Designing a minibinder for a bacterial phosphatase

The target is a protein-tyrosine-phosphatase from Gammaproteobacteria.

Target sequence: MFKRILFVCTGNICRSAMAEGMLRAQLDDSFEVASAGIGALIGHPADEHAREILAGQGIDIAAHRARQATTQVLRWADLVLCMEKHHVEEVHRIDPTSRGKTFLVGHWQDRYEVPDPYRQGREAFVQTLGELTDTLATWLPKLR

Starting binder sequence: EEVTYTYKKLSDTEYLITAEDGAEAILYENKDLGLGATYYPDEDNEVLVVAIYRVKKDGDKLTAVVRGFGQERVPLTEEALDNKLKAAQEKLN

Predicted complex (target, then binder):
């Protein structure tokens, strides 16, 4: 069973940070949810728009700090969920042993890719919220 | 926005930066431009350049402001990194 779930995007301040908070809010304490970036803005908090929008959903990610998707981080995970296809490729480059557990977050939606909202304004983050809501719903039955 | 790191000088151009939560990266700095780029060592002779920072050092702290964000693999050489920083500066100006 998948108990350690890692979301991956580029900087780990927008999409993967949001997905982490959103999924953690829907799972019990037996699951461990985390996120990382293939080129993380280490130490940065989640984007202000991401924090504000999730706070409006009752989800608090204020403590999030961006971190790098190192070999150690990837090996910790039972399941690695990436926002875009090129993130999957980079995860495989960083840790080739992750190949069998790494998928697009949109895997069940015809390999849909979640676009990067960074510096595109609040409405881009609202759209990201909706896209992550939809795609996480496809994963939840497979995790429980 | 600004992030402050502790740092250790590795060379005239490279610093090991450590975030508050202990996360580490290598920062390459071009002091003439006042810009830096973070990278993460891997097995290749290339690195993924994602963020370009304006860098300010004050005592034992290094403060970075994100100036650019992208995804490009470049050779791990001073020439390639300097070219990346110069191109980024031109776009920011």
């Amino acid at each position: 069973m998948f108990k350690r779930i890692l979301f991956v995007c580029t900087g780990n301040i927008c999409r993967s940070a949001m997905a982490e908070g959103m999924l953690r809010a829907q799972l019990d304490d037996s699951f461990e949810v985390a996120s990382a970036g293939i080129g993380a803005l280490i130490g940065h908090p989640a984007d202000e728009h991401a924090r504000e929008i999730l706070a409006g959903q009752g989800i608090d990610i204020a403590a999030h700090r961006a971190r790098q998707a190192t070999t150690q981080v990837l090996r910790w995970a039972d399941l690695v969920l990436c926002m875009e296809k090129h993130h999957v490729e980079e995860v495989h480059r960083i840790d080739p042993t992750s190949r069998g557990k790494t998928f697009l977050v949109g895997h069940w939606q015809d390999r849909y890719e979640v676009p990067d909202p960074y510096r595109q304004g609040r409405e881009a983050f609202v759209q990201t919220l909706g896209e992550l809501t939809d795609t996480l719903a496809t994963w939840l039955p497979k995790l429980r | 926005e600004e992030v402050t790191y502790t740092y250790k000088k590795l060379s005239d151009t490279e610093y090991l930066i450590t975030a508050e939560d202990g996360a580490e990266a290598i920062l390459y700095e071009n002091k003439d431009l006042g810009l830096g780029a973070t990278y993460y060592p891997d097995e290749d002779n290339e690195v993924l350049v994602v963020a370009i920072y304006r860098v300010k050092k004050d005592g034992d702290k290094l403060t970075a402001v994100v100036r650019g964000f992208g995804q490009e693999r470049v050779p791990l050489t001073e020439e390639a990194l300097d070219n990346k920083l110069k191109a980024a500066q031109e776009k920011l100006n």

Every structure here is a prediction, and every effect on binding is computed from those structures rather than measured.

What happens with Y53V, which shrinks a tyrosine on the binder's fifth strand that only grazes the target's L41 and H44? The variant is predicted to bind worse, so the starting design remains the baseline. Valine makes no lasting contact, and other binder residues lose contacts with the target's I38, R119 and R93. The ring may support the interface more than its light touch suggests.

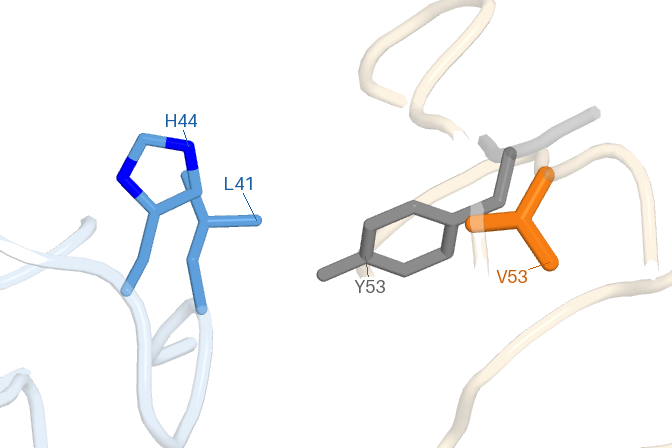
Y53V beside the target's L41 and H44, with the old side chain gray, the new one orange and target residues blue. These views use one predicted model apiece and draw its polar contacts as dashes; the text follows the consensus of the predictions, so the two can differ.

Binder loop residue D44 forms a salt bridge with the target's R93, so what does D44Y do? It is expected to hurt badly. The binder can no longer be placed reliably, perhaps because a bulky, neutral ring cannot replace the charge pair.

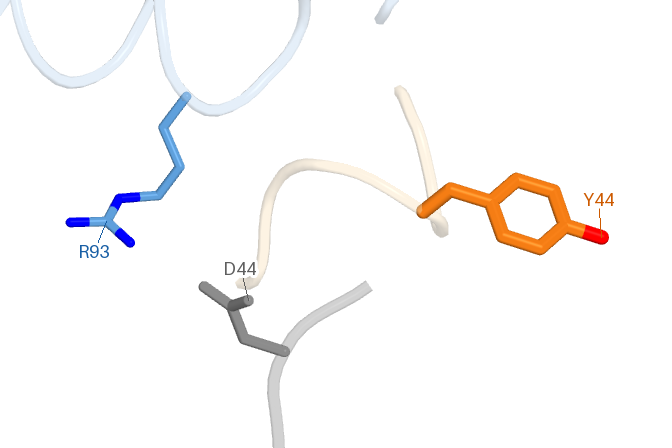
D44Y overlaid on the baseline pose, near the target's R93.

The binder's R73, on strand 7, pairs with the target's E90 but also rests against the like-charged R93. How does reversing its charge with R73D play out? The modelled interaction gets far weaker, with no dependable binding arrangement. Aspartate probably trades attraction to E90 for repulsion and may be too short to benefit from R93.

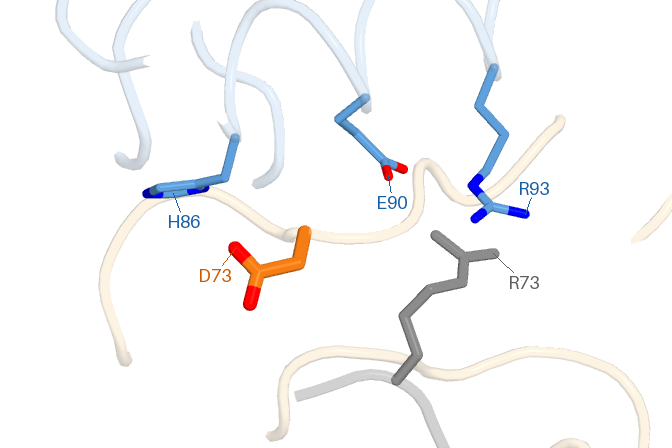
R73D overlaid on the baseline pose, with the target's H86, E90 and R93.

What about A23V, which enlarges a strand 3 alanine lying against the target's I42? This variant is expected to be a weaker binder. Valine still meets I42 and gains no new partner, so its branched bulk may simply fit less comfortably.

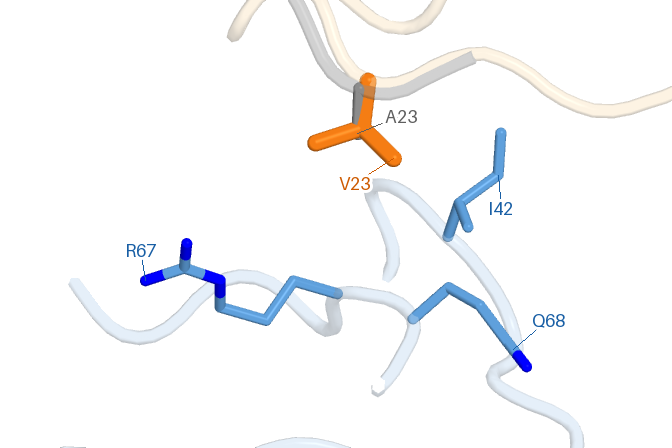
A23V among the target's I42, R67 and Q68.

Next door, the binder's E24 hardly reaches the target's I42. What comes of making it hydrophobic with E24I? The design is predicted to bind much worse, and its position on the target becomes uncertain. So faint a contact does not explain so large a loss.

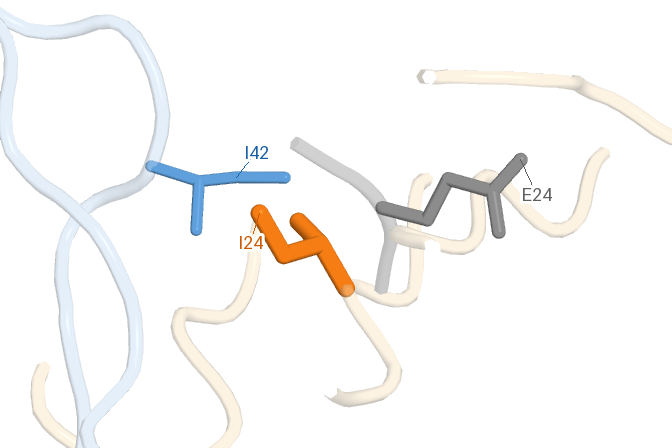
E24I overlaid on the baseline pose, beside the target's I42.

How does the binder respond to D21N, which neutralizes a loop aspartate that just brushes the target's R65? It is predicted to bind better, and D21N joins the baseline. N21 leans on R65 and hydrogen-bonds to the backbone of the target's R65 and A66, while the binder's A23 gains contact with the target's R67. An amide can donate hydrogen bonds as well as accept them, which likely suits this backbone better than a carboxylate does.

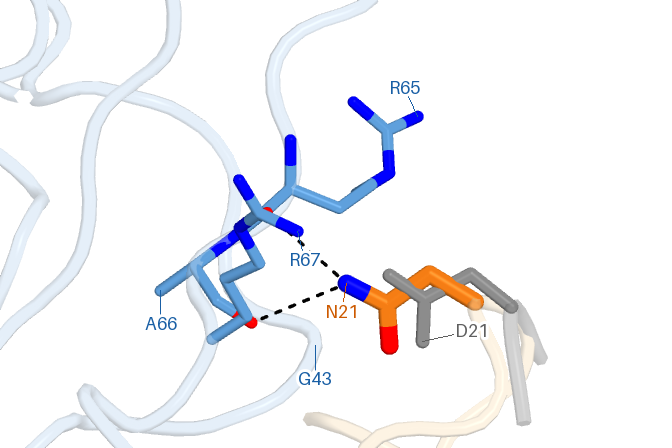
D21N with the target's G43, R65, A66 and R67.

In this baseline, A25 on binder strand 3 only skims the target's I42. What follows from A25R? The modelled interaction gets much weaker, and no trustworthy placement emerges. A long, positively charged side chain may be hard to accommodate next to this hydrophobic residue.

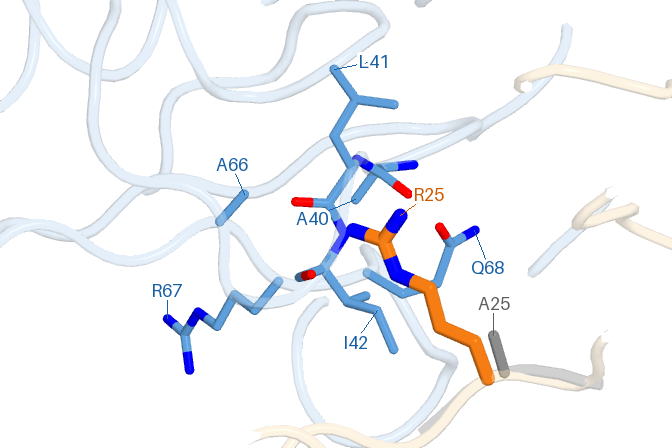
A25R overlaid on the baseline pose, near target residues including I42, R67 and Q68.

The binder's A23 now touches the target's I42 and R67, so what does adding a hydroxyl through A23S do? This step is expected to help, and the baseline becomes D21N/A23S. Serine keeps both contacts and adds a hydrogen bond to the backbone of the target's Q68. It seems to supply a polar link with very little extra bulk.

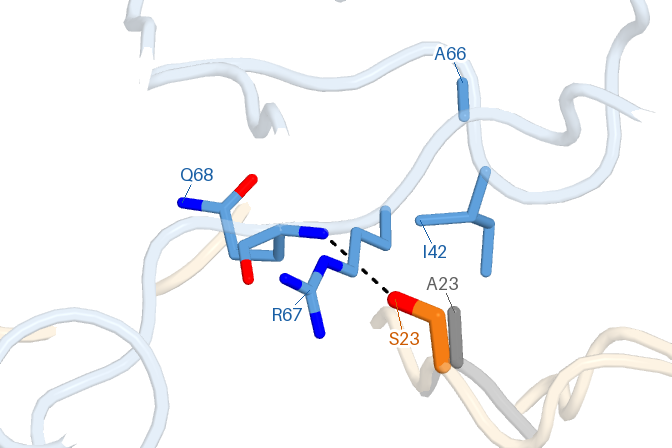
A23S with the target's I42, A66, R67 and Q68.

How does E24I fare on this baseline, where the glutamate still only grazes the target's I42? Again it is expected to hurt severely, leaving the binder without a reliable placement. Since neighboring strand residues point in opposite directions, E24 may matter to the binder's own fold, though the contacts cannot establish that.

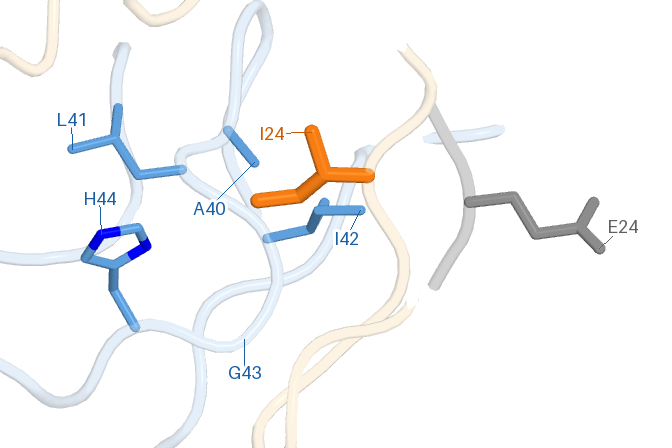
E24I overlaid on the baseline pose, along the target's A40 to H44.

What if V3S puts a hydroxyl on binder strand 1, where valine sits against the target's H44? The variant is expected to be a far weaker binder. Serine still touches H44 and even hydrogen-bonds to it, and the binder's Q71 gains a hydrogen bond to the target's H86. These apparently cannot make up for valine's nonpolar surface.

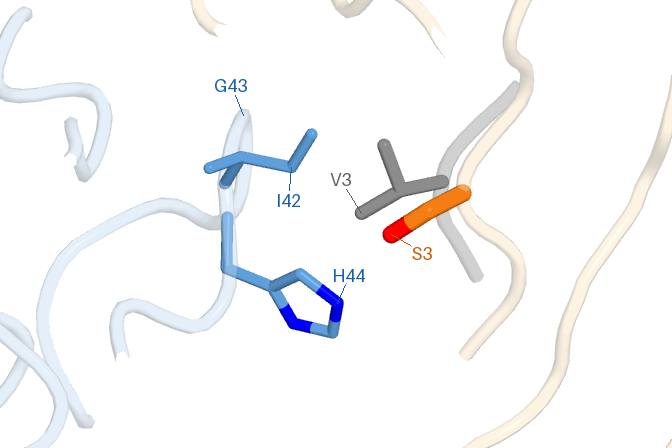
V3S beside the target's I42, G43 and H44.

The binder's S23 contacts the target's I42 and R67 and bonds to the backbone of Q68. Where does S23V lead? It is predicted to bind far worse. Valine keeps the packing but loses the hydrogen bond, and contacts elsewhere rearrange, including a new salt bridge from the binder's E20 to the target's R65. Since valine also trails alanine here, both bulk and the missing hydroxyl probably count.

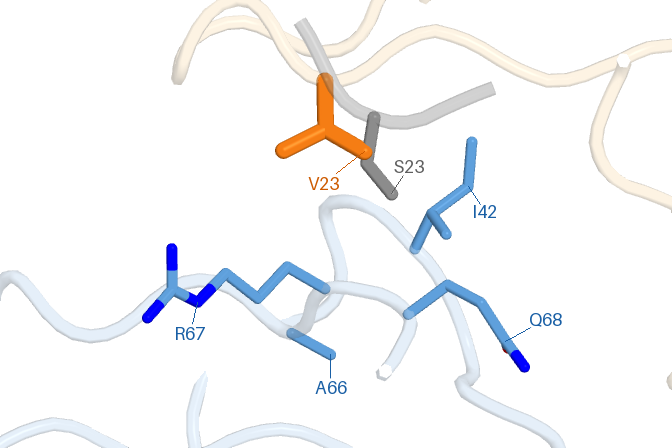
S23V with the target's I42, A66, R67 and Q68.

What is the effect of A19M, which lengthens a strand 2 alanine resting on the target's I42? The modelled interaction gets much weaker. Methionine reaches the target's I42 and G43, but the binder's N21 loses its contacts with the target's R65 and A66. The larger side chain plausibly pushes that binder loop away.

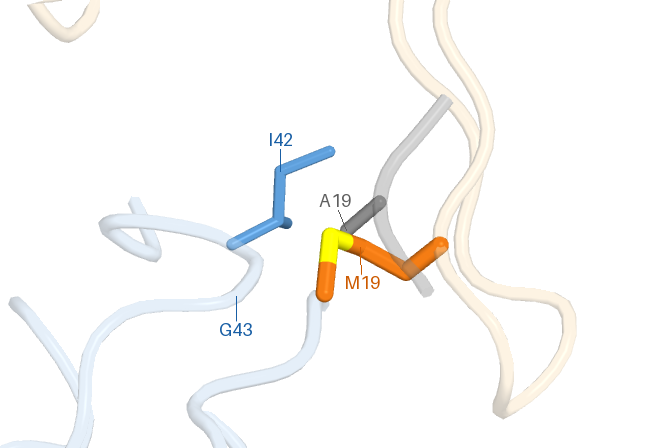
A19M against the target's I42 and G43.

At the binder's N-terminus, E1 makes only glancing contact with the target's H44. What does shortening it with E1D bring? The variant is predicted to bind about as well, and the baseline stays. Aspartate has no consistent partner, although the binder's Y40 gains a hydrogen bond to the target's Q68. The terminus appears indifferent to which acid it carries.

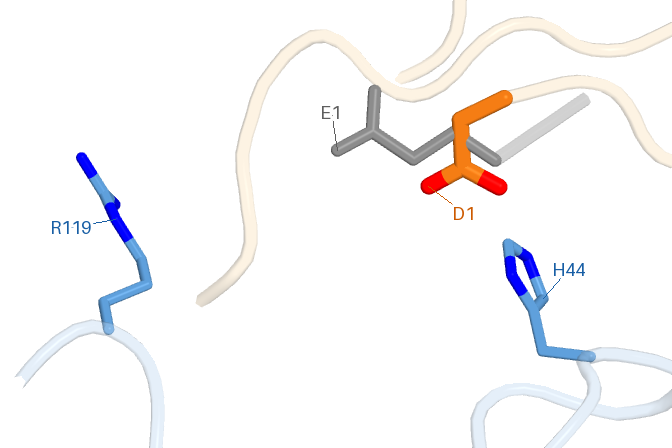
E1D with the target's H44 and R119.

And V3D, which places an acid where the binder's valine meets the target's H44? This edit is expected to hurt greatly. Like serine, aspartate touches H44 and hydrogen-bonds to it. Together, the two results suggest that nonpolar packing is worth more here than a polar bond.

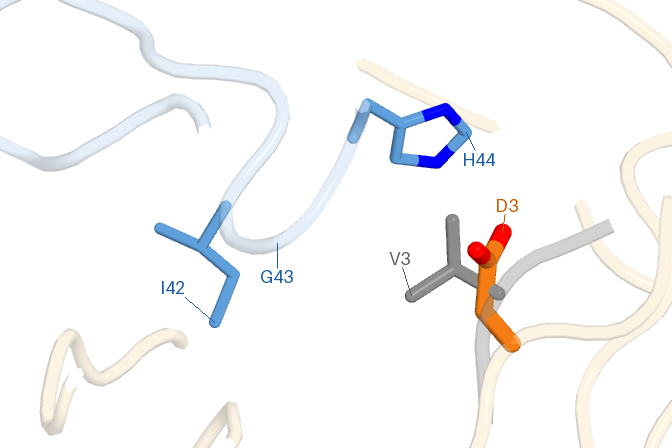
V3D beside the target's I42, G43 and H44.

The binder's Y5, on strand 1, lies against the target's I42 and hydrogen-bonds to its backbone. How does Y5I compare? It is expected to be a much weaker binder. Isoleucine holds neither contact, presumably because it lacks both the ring's reach and the hydroxyl.

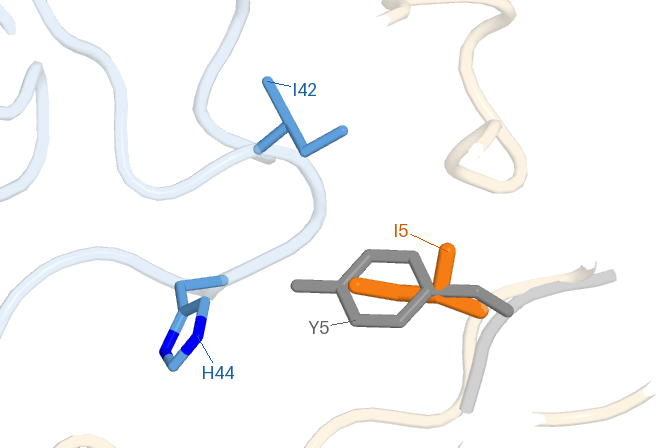
Y5I near the target's I42 and H44.

What does A19N do, setting an amide where the binder's alanine touches the target's I42? The design is predicted to bind far worse. The binder shifts, N19 meets the target's G43 instead, and, despite some new contacts elsewhere, N21 loses its packing against the target's R65 and its bond to A66. Methionine also disturbs N21, so size is the likely shared problem.

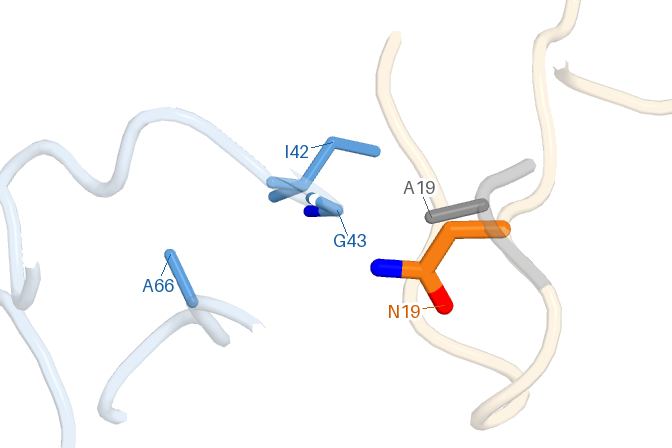
A19N with the target's I42, G43 and A66.

On binder strand 6, F69 nestles against the target's L41 and Y118. What happens when F69L replaces the ring? The modelled interaction gets stronger, and the edit enters the baseline. Leucine keeps both partners, while the binder's Y40 adds packing with the target's A40 and a hydrogen bond to Q68, and the binder's V50 reaches L41. The binder's N21 stops leaning on the target's R65, and its R73 loses the salt bridge to E90. The smaller side chain may let the sheet settle more snugly.

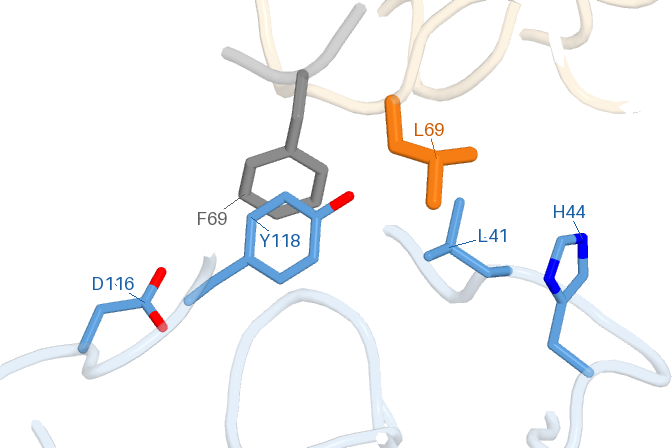
F69L among the target's L41, H44, D116 and Y118.

The best design overall is D21N/A23S/F69L, which is predicted to bind far better than the start, with a confidently modelled interface.

Final binder sequence: EEVTYTYKKLSDTEYLITAENGSEAILYENKDLGLGATYYPDEDNEVLVVAIYRVKKDGDKLTAVVRGLGQERVPLTEEALDNKLKAAQEKLN

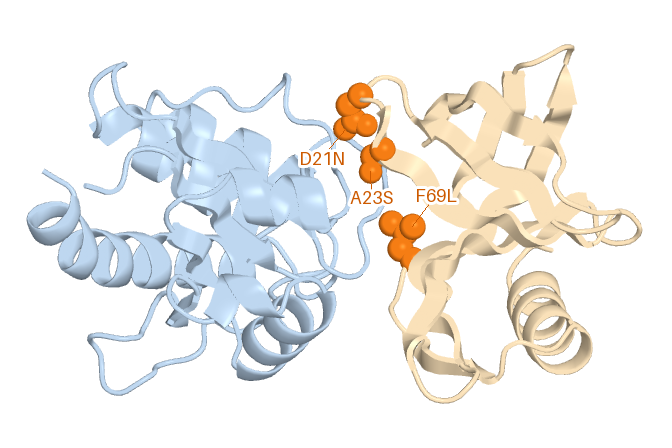
The final complex, with the target pale blue, the binder pale orange and the D21N/A23S/F69L side chains as orange spheres.

The predictions favor a binder sheet that fits closely over the target loop from G39 to H44. The target's I42 is the center, surrounded by the binder's Y5, I17, A19, S23 and A25. On the binder, position 5 does best with tyrosine's reach and hydroxyl, position 3 with nonpolar valine, and positions 19 and 25 with alanine. Leucine is preferred to phenylalanine at 69, facing the target's L41 and Y118.

They also favor hydrogen bonds to the target's backbone: from a neutral amide at binder position 21 to R65 and A66, from a small hydroxyl at 23 to Q68, and from the untested Y40 to A40. They argue against added bulk at binder positions 19, 23 and 25 beyond these small residues, against polar replacements for V3, and against the edits tried at E24, D44, Y53 and R73. A new hydrogen bond seems to pay off when the packing around it is preserved.